# Fitting a minibinder to the loops of PraB

The binder covers a patch of Sphingomonas PraB, the protein activator of alkane oxidation, made mostly of loops. Hydrophobic side chains lie among glycines, with an arginine and several small polar residues alongside.

Target sequence: MNKFAKTAMLAVVAMGMTAVPAYANNLSSPGAGTTVNASGSISVNIFGLGARTCAVTMTGTVTSATPGVITFTSGTATGTGCTSSGTGSVAYPIVVRATSQTVVTVDTLSIATPLGTCTKNNVAFNWNNSTSTATSGSQSVGICTMSSATLSVSPAVVIAP

Starting binder, 63 residues: DEIVLTKTRVKEFLAFLEDLKKENGIKVKKEIRKKDGYDYLFVHVLHPDGTEVFLAIRIEDDN

Here is the predicted structure of the unmutated complex.
Amino acid sequence: MNKFAKTAMLAVVAMGMTAVPAYANNLSSPGAGTTVNASGSISVNIFGLGARTCAVTMTGTVTSATPGVITFTSGTATGTGCTSSGTGSVAYPIVVRATSQTVVTVDTLSIATPLGTCTKNNVAFNWNNSTSTATSGSQSVGICTMSSATLSVSPAVVIAP
Amino acid sequence: DEIVLTKTRVKEFLAFLEDLKKENGIKVKKEIRKKDGYDYLFVHVLHPDGTEVFLAIRIEDDN
């Protein structure tokens, strides 16, 4: 009774521990290895000197679907003061992680400016599964303020429940 | 925090200010002075809404 009852209780605890823990949010689509493109705009203001809005495209791949991770490796930025490399550009790679069904998080966002580099770790964006679109309102990025951002991803990216 | 730019970066910054004058309607006054053995670029920005920004930038040579 007592020896086997302890073993039975340990088995019950082990069975409870086999419930899938709340691991990082997965992509139900697309699968790992899929090429994805993001497009949209980002507005940045350096030291309050005035906002610059860049039209942005990015190309990357789904580097993991479980958990959901997209890595962007290249892109363009157009607009006054916007470049695809060097001053006025973002540094690649840009690693984006699904952190909930409504939030994606960029590991490190780094923007080269004439006054230096604006950088921030773990930059959160609102995510909309229905439109596969990341958005941000105003937040700091080092010495910059990112006043807004909207980027839509294609093909559709869906973060699973 | 002191902003330090190379001469090449200063050129890029001045071009950025010209873009802001054209697109955002800011007014810019700038002055280069020596202070404590260094060249400094002082910048005063006036926005159309009356907001002001003042910057002091130490200029260093390119390497």

All structures and outcomes here are predictions from computation, and none has been checked by experiment. Each design is compared with the parent sequence, the best one so far, and its substitutions are discarded unless stated otherwise.

## The strands and helix facing PraB

Q: What happens when binder leucine 5, in the first strand, changes to methionine?

A: The design is predicted to bind much more weakly. Leu5 rests against target Leu115, whereas the variant has no reliable placement. A longer, more flexible side chain may fit this spot poorly.

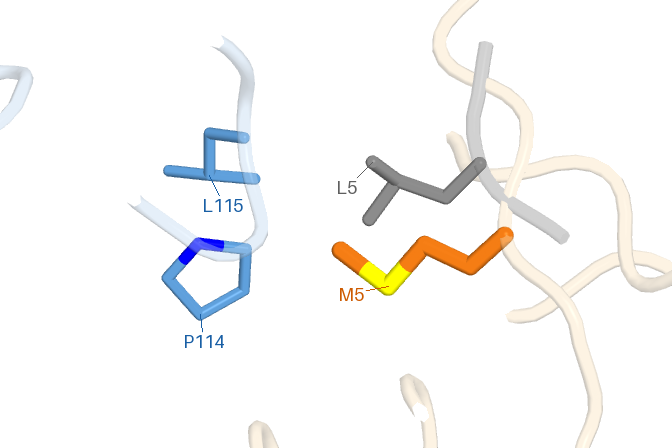
Leucine 5 to methionine near target Pro114 and Leu115, with the old side chain gray, the new one orange and target residues blue. Only one of the repeated predictions is pictured each time, with dashes for its possible hydrogen bonds; the discussion ignores those that don't recur across predictions.

Q: What does glutamate 23 to valine do in the helix?

A: Predicted binding is about the same. Valine still touches target Thr80 but loses the hydrogen bond to it and the salt bridge to target Arg52. Binder Asn24 also loses its bond to Arg52. New contacts between binder Asp19 and target Gly81 may compensate.

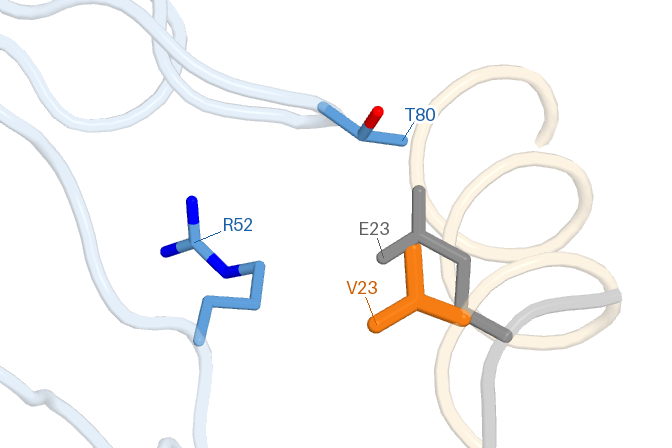
Glutamate 23 to valine, with target Arg52 and Thr80.

Q: How does valine 53 to histidine fare in the fourth strand?

A: It is predicted to bind more weakly. Histidine keeps the contacts with target Gly48 and Leu49 and adds a hydrogen bond to the Gly48 backbone, so the contacts do not explain the decline.

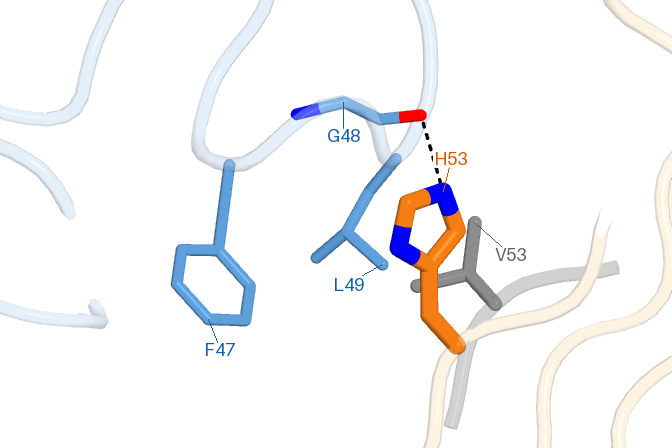
Valine 53 to histidine beside target Phe47, Gly48 and Leu49.

Q: And binder histidine 47 to tyrosine, in the third strand?

A: Much weaker binding is predicted. His47 hydrogen-bonds to the backbone of target Gly48 and leans on target Leu49. With tyrosine no convincing complex emerges, perhaps because the larger ring cannot reproduce that geometry.

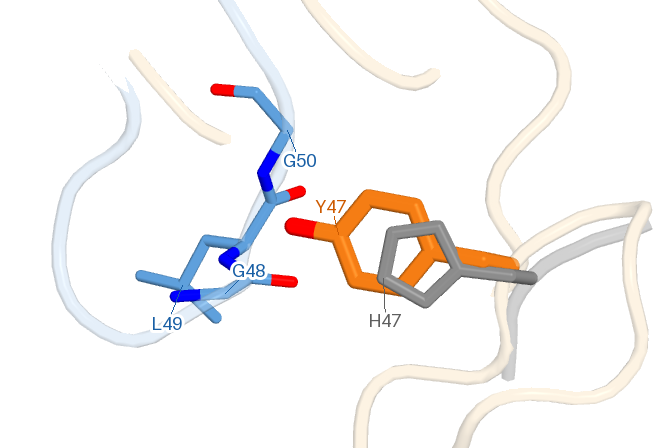
Histidine 47 to tyrosine, overlaid on the parent's pose, with target Gly48, Leu49 and Gly50.

## The helix along target Arg52 and Leu49

Q: What follows from aspartate 19 to leucine?

A: This design is predicted to bind more tightly and becomes the parent sequence. Aspartate touches only target Thr80, while leucine also reaches target Arg52 and Gly81. Arginine has a hydrocarbon stem beneath its charged tip, which may suit a nonpolar neighbor.

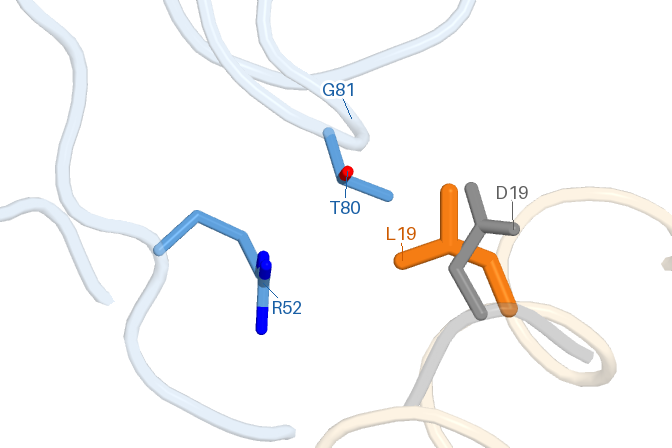
Aspartate 19 to leucine, with target Arg52, Thr80 and Gly81.

Q: What is the effect of leucine 20 to isoleucine?

A: The binder is expected to hold much more weakly. Both isomers touch target Leu49 and Arg52. Elsewhere, binder Leu5, Arg9 and Asn24 lose contacts, although Glu23 gains a salt bridge. Branching next to the backbone may shift how the helix sits.

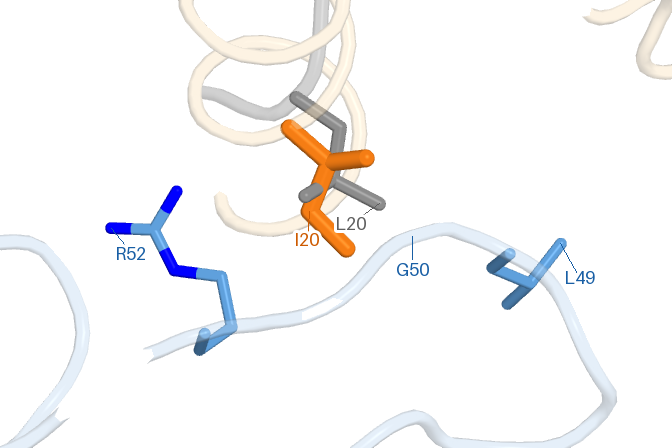
Leucine 20 to isoleucine near target Leu49, Gly50 and Arg52.

Q: How does the helix take phenylalanine 13 to tryptophan?

A: Predicted binding falls sharply. Phe13 nestles among target Leu49, Pro114 and Leu115, linking two loops. The variant cannot be placed with confidence, suggesting that the double ring is too bulky.

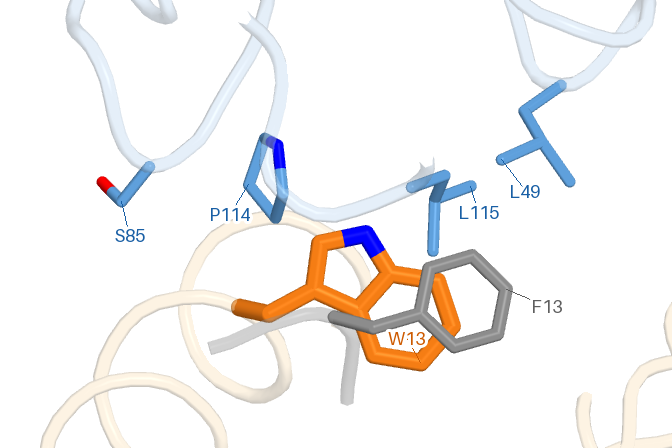
Phenylalanine 13 to tryptophan among target Leu49, Ser85, Pro114 and Leu115.

## Around target Phe47 and Leu49

Q: What comes of pairing isoleucine 3 to leucine with leucine 55 to glutamine, in the first and fourth strands?

A: The design is predicted to bind far more weakly. Position 3 still meets target Phe47, but Gln55 only grazes it and loses target Leu49. A polar amide on this oily patch is a plausible cause, though neither substitution is tested alone.

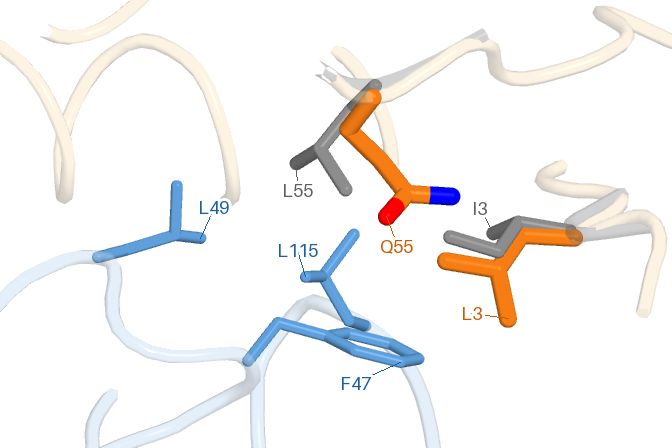
Leucine 55 to glutamine and isoleucine 3 to leucine, with target Phe47, Leu49 and Leu115.

Q: Back in the helix, what about leucine 20 to asparagine?

A: Binding is modelled as much weaker. Leucine lies against target Leu49 and Arg52, and the variant finds no dependable position. Since isoleucine also fares poorly, both hydrophobicity and shape probably matter.

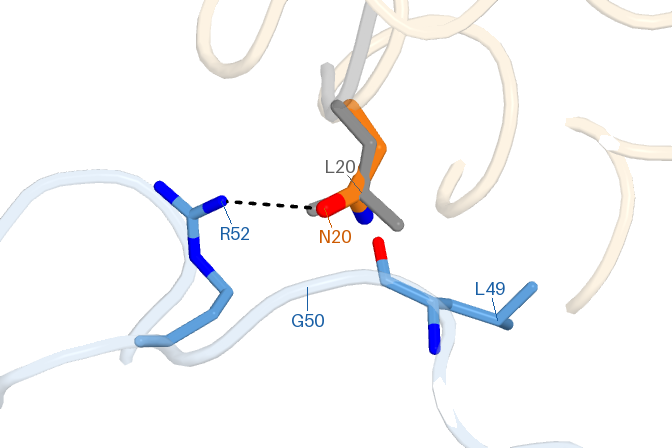
Leucine 20 to asparagine beside target Leu49, Gly50 and Arg52.

Q: What does isoleucine 26 to alanine do in a binder loop?

A: A large drop in binding is predicted. Ile26 only brushes target Leu49, and alanine makes no lasting contact. Binder Phe16, Leu19 and Asn24 lose contacts while others form, so Ile26 may help position the helix.

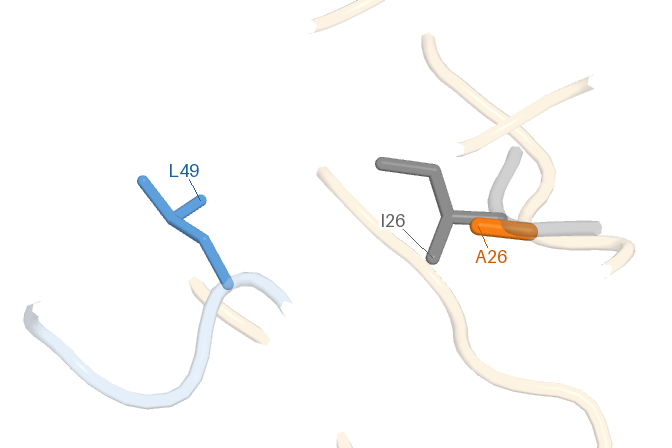
Isoleucine 26 to alanine near target Leu49.

## The helix between target Pro114 and Arg52

Q: How does phenylalanine 16 to methionine compare?

A: It is predicted to bind more weakly. The ring spans target Ile46, Arg52 and Pro114, whereas methionine retains only Arg52, and binder Phe13 also loses Pro114. A slender chain seems to fill this space less well.

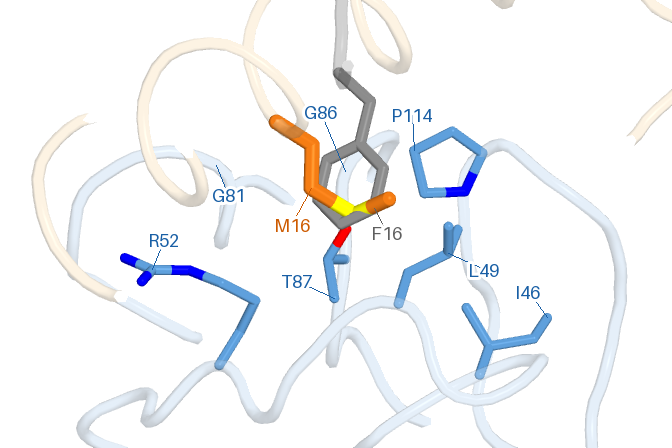
Phenylalanine 16 to methionine, with target residues including Ile46, Arg52 and Pro114.

Q: What if phenylalanine 16 to leucine comes with leucine 55 to phenylalanine?

A: Far weaker binding is expected. Leu16 gives up the ring's contacts and merely skims target Thr87, while Phe55 keeps its partners and adds target Leu115. The loss at position 16 echoes the methionine result, but either substitution could contribute.

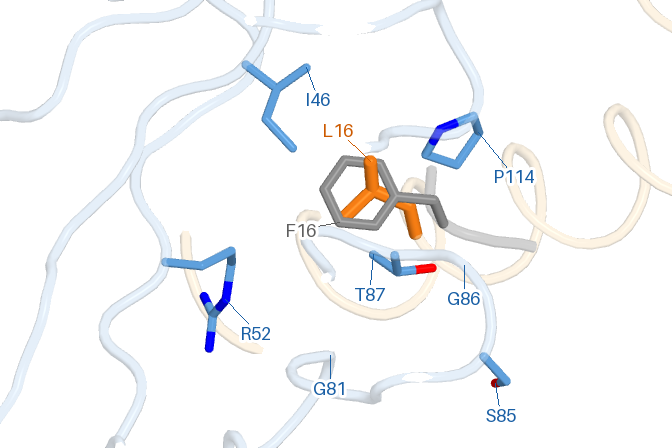
Phenylalanine 16 to leucine, with target residues including Ile46, Arg52, Thr87 and Pro114.

Q: What results from arginine 9 to proline together with phenylalanine 16 to tyrosine?

A: The design is predicted to bind more tightly, and both substitutions enter the parent sequence. Pro9 loses arginine's hydrogen bond to the backbone of target Thr113 and hardly reaches target Pro114. Tyr16 keeps target Ile46 and Arg52, trading Pro114 for Gly86 and Thr87. A hydroxyl-bearing ring may suit that polar edge, but the two effects cannot be separated.

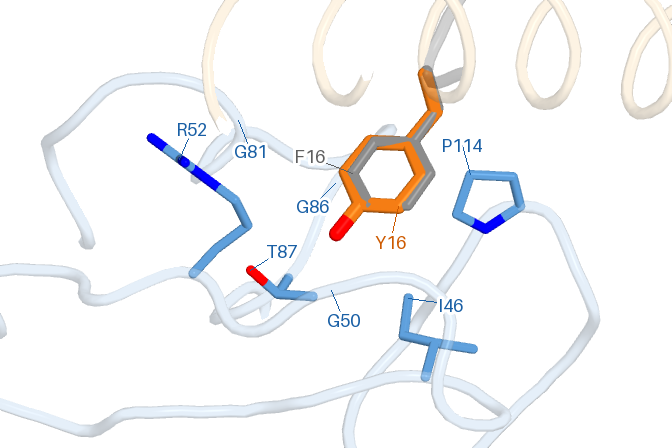
Phenylalanine 16 to tyrosine, with target residues including Ile46, Arg52, Gly86 and Thr87.

Q: What does glutamate 12 to proline bring?

A: Predicted binding is essentially unchanged, so the parent sequence stays. Either residue touches target Pro114. Other shifts may cancel out: binder Tyr16 gains a hydrogen bond to target Thr87, for example, while binder Leu19 loses target Arg52 and Thr80.

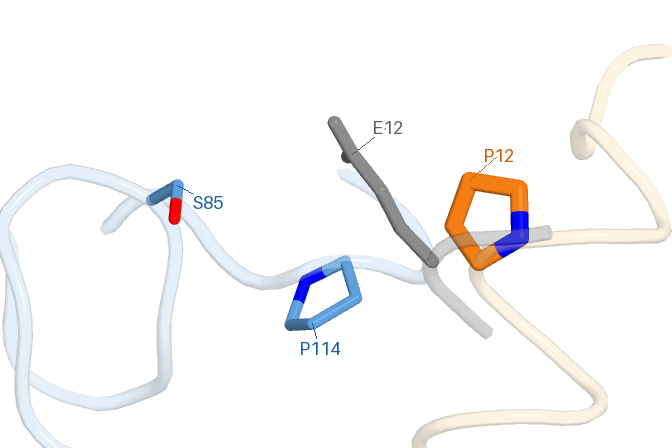
Glutamate 12 to proline near target Ser85 and Pro114.

Q: How do leucine 17 to proline and leucine 20 to glutamine act together?

A: The variant is predicted to bind much more weakly. In the parent, Leu17 just reaches target Leu49 and Leu20 sits on target Leu49 and Arg52; afterward, no trustworthy arrangement appears. Proline may disrupt the helix, glutamine may spoil hydrophobic packing, or both.

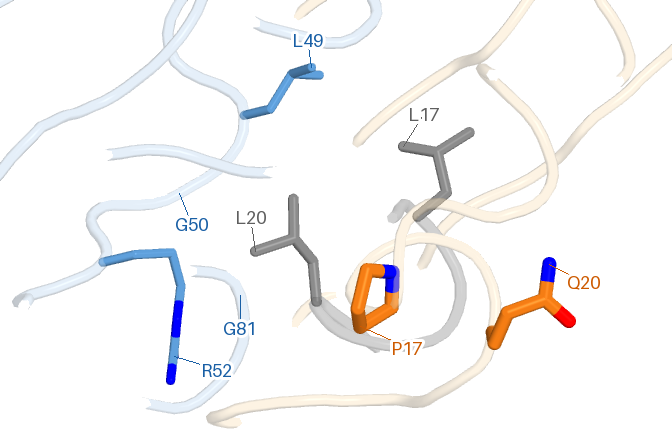
Leucine 20 to glutamine and leucine 17 to proline, overlaid on the parent's pose, with target Leu49, Gly50, Arg52 and Gly81.

## The binder's amino terminus and helix face

Q: What happens with isoleucine 3 to phenylalanine in the first strand?

A: Tighter binding is predicted, making this the parent sequence. The ring keeps target Phe47 and extends to target Leu115 and Ile143, plausibly covering more hydrophobic surface. Binder Asp1 and Val53 also meet Phe47, while binder Leu55 loses target Leu49.

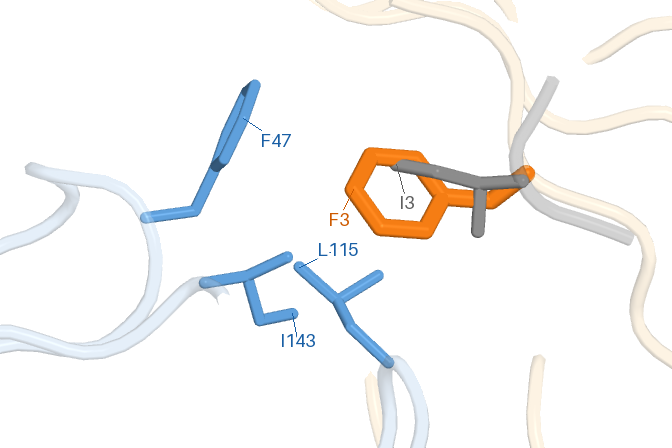
Isoleucine 3 to phenylalanine among target Phe47, Leu115 and Ile143.

Q: What about leucine 5 to isoleucine plus phenylalanine 13 to asparagine?

A: This design is expected to bind far more weakly. Both original residues touch target Leu115, with Phe13 also covering target Leu49 and Pro114, and the variant has no credible placement. Losing the ring is a likely cause, though the pairing leaves that unproven.

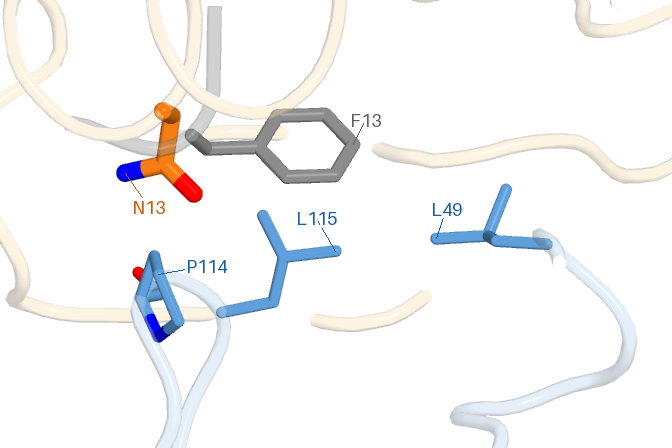
Phenylalanine 13 to asparagine, with target Leu49, Pro114 and Leu115.

Q: How does aspartate 1 to phenylalanine fare alongside tyrosine 16 to glutamine?

A: Computed binding is much weaker. Position 1 touches target Phe47 either way. Tyr16, which in this parent rests only on target Ile46, gives way to a glutamine hydrogen-bonded to the backbone of target Gly81. That bond may not repay the lost ring, although neither substitution is isolated.

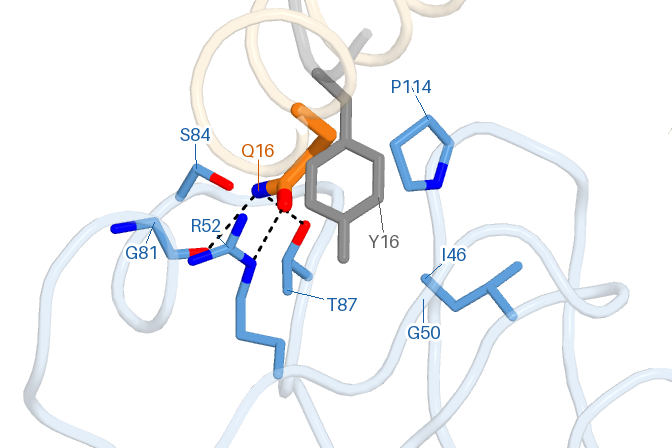
Tyrosine 16 to glutamine, with target residues including Ile46, Arg52 and Gly81.

Q: What follows from aspartate 1 to leucine with glutamate 23 to glutamine?

A: The design is predicted to bind much more weakly. Leu1 loses target Phe47, and Gln23 keeps target Thr80 but loses the packing and salt bridge with target Arg52. Valine is tolerated at position 23 in an earlier parent, so the lost charge alone may not explain this.

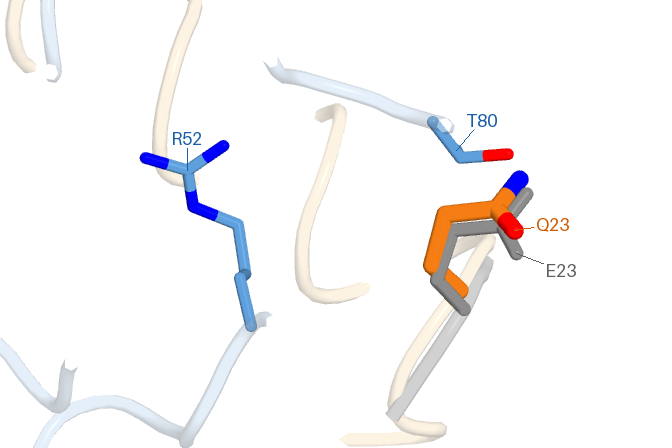
Glutamate 23 to glutamine beside target Arg52 and Thr80.

## The whole interface

The best design overall: DEFVLTKTPVKEFLAYLELLKKENGIKVKKEIRKKDGYDYLFVHVLHPDGTEVFLAIRIEDDN

It carries isoleucine 3 to phenylalanine, arginine 9 to proline, phenylalanine 16 to tyrosine and aspartate 19 to leucine, and is predicted to bind far more tightly than the start, with a confidently modelled interface.

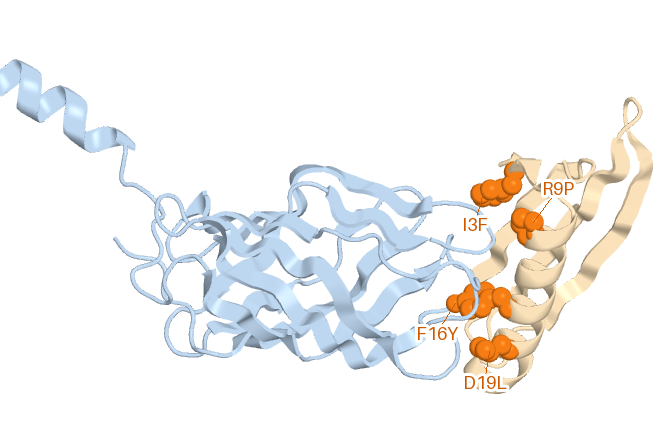
The final complex, with the target pale blue, the binder pale orange and side chains that differ from the start as orange spheres.

The predictions favor closely fitted hydrophobic side chains over target Phe47, Leu49 and Leu115: phenylalanine at binder positions 3 and 13, and leucine at 5, 20 and probably 55. Near target Ile46 and Arg52, they favor an aromatic ring at binder position 16 and leucine at 19. Binder His47, Asn24 and Glu23 supply polar contacts to the target backbone and Arg52, though evidence for the salt bridge is mixed.

The predictions argue against larger rings at binder positions 13 and 47, reshaping Leu5 or Leu20, trimming Ile26, and putting polar groups in place of the hydrophobic contacts. On this surface, an added hydrogen bond appears less dependable than a nonpolar side chain of suitable shape.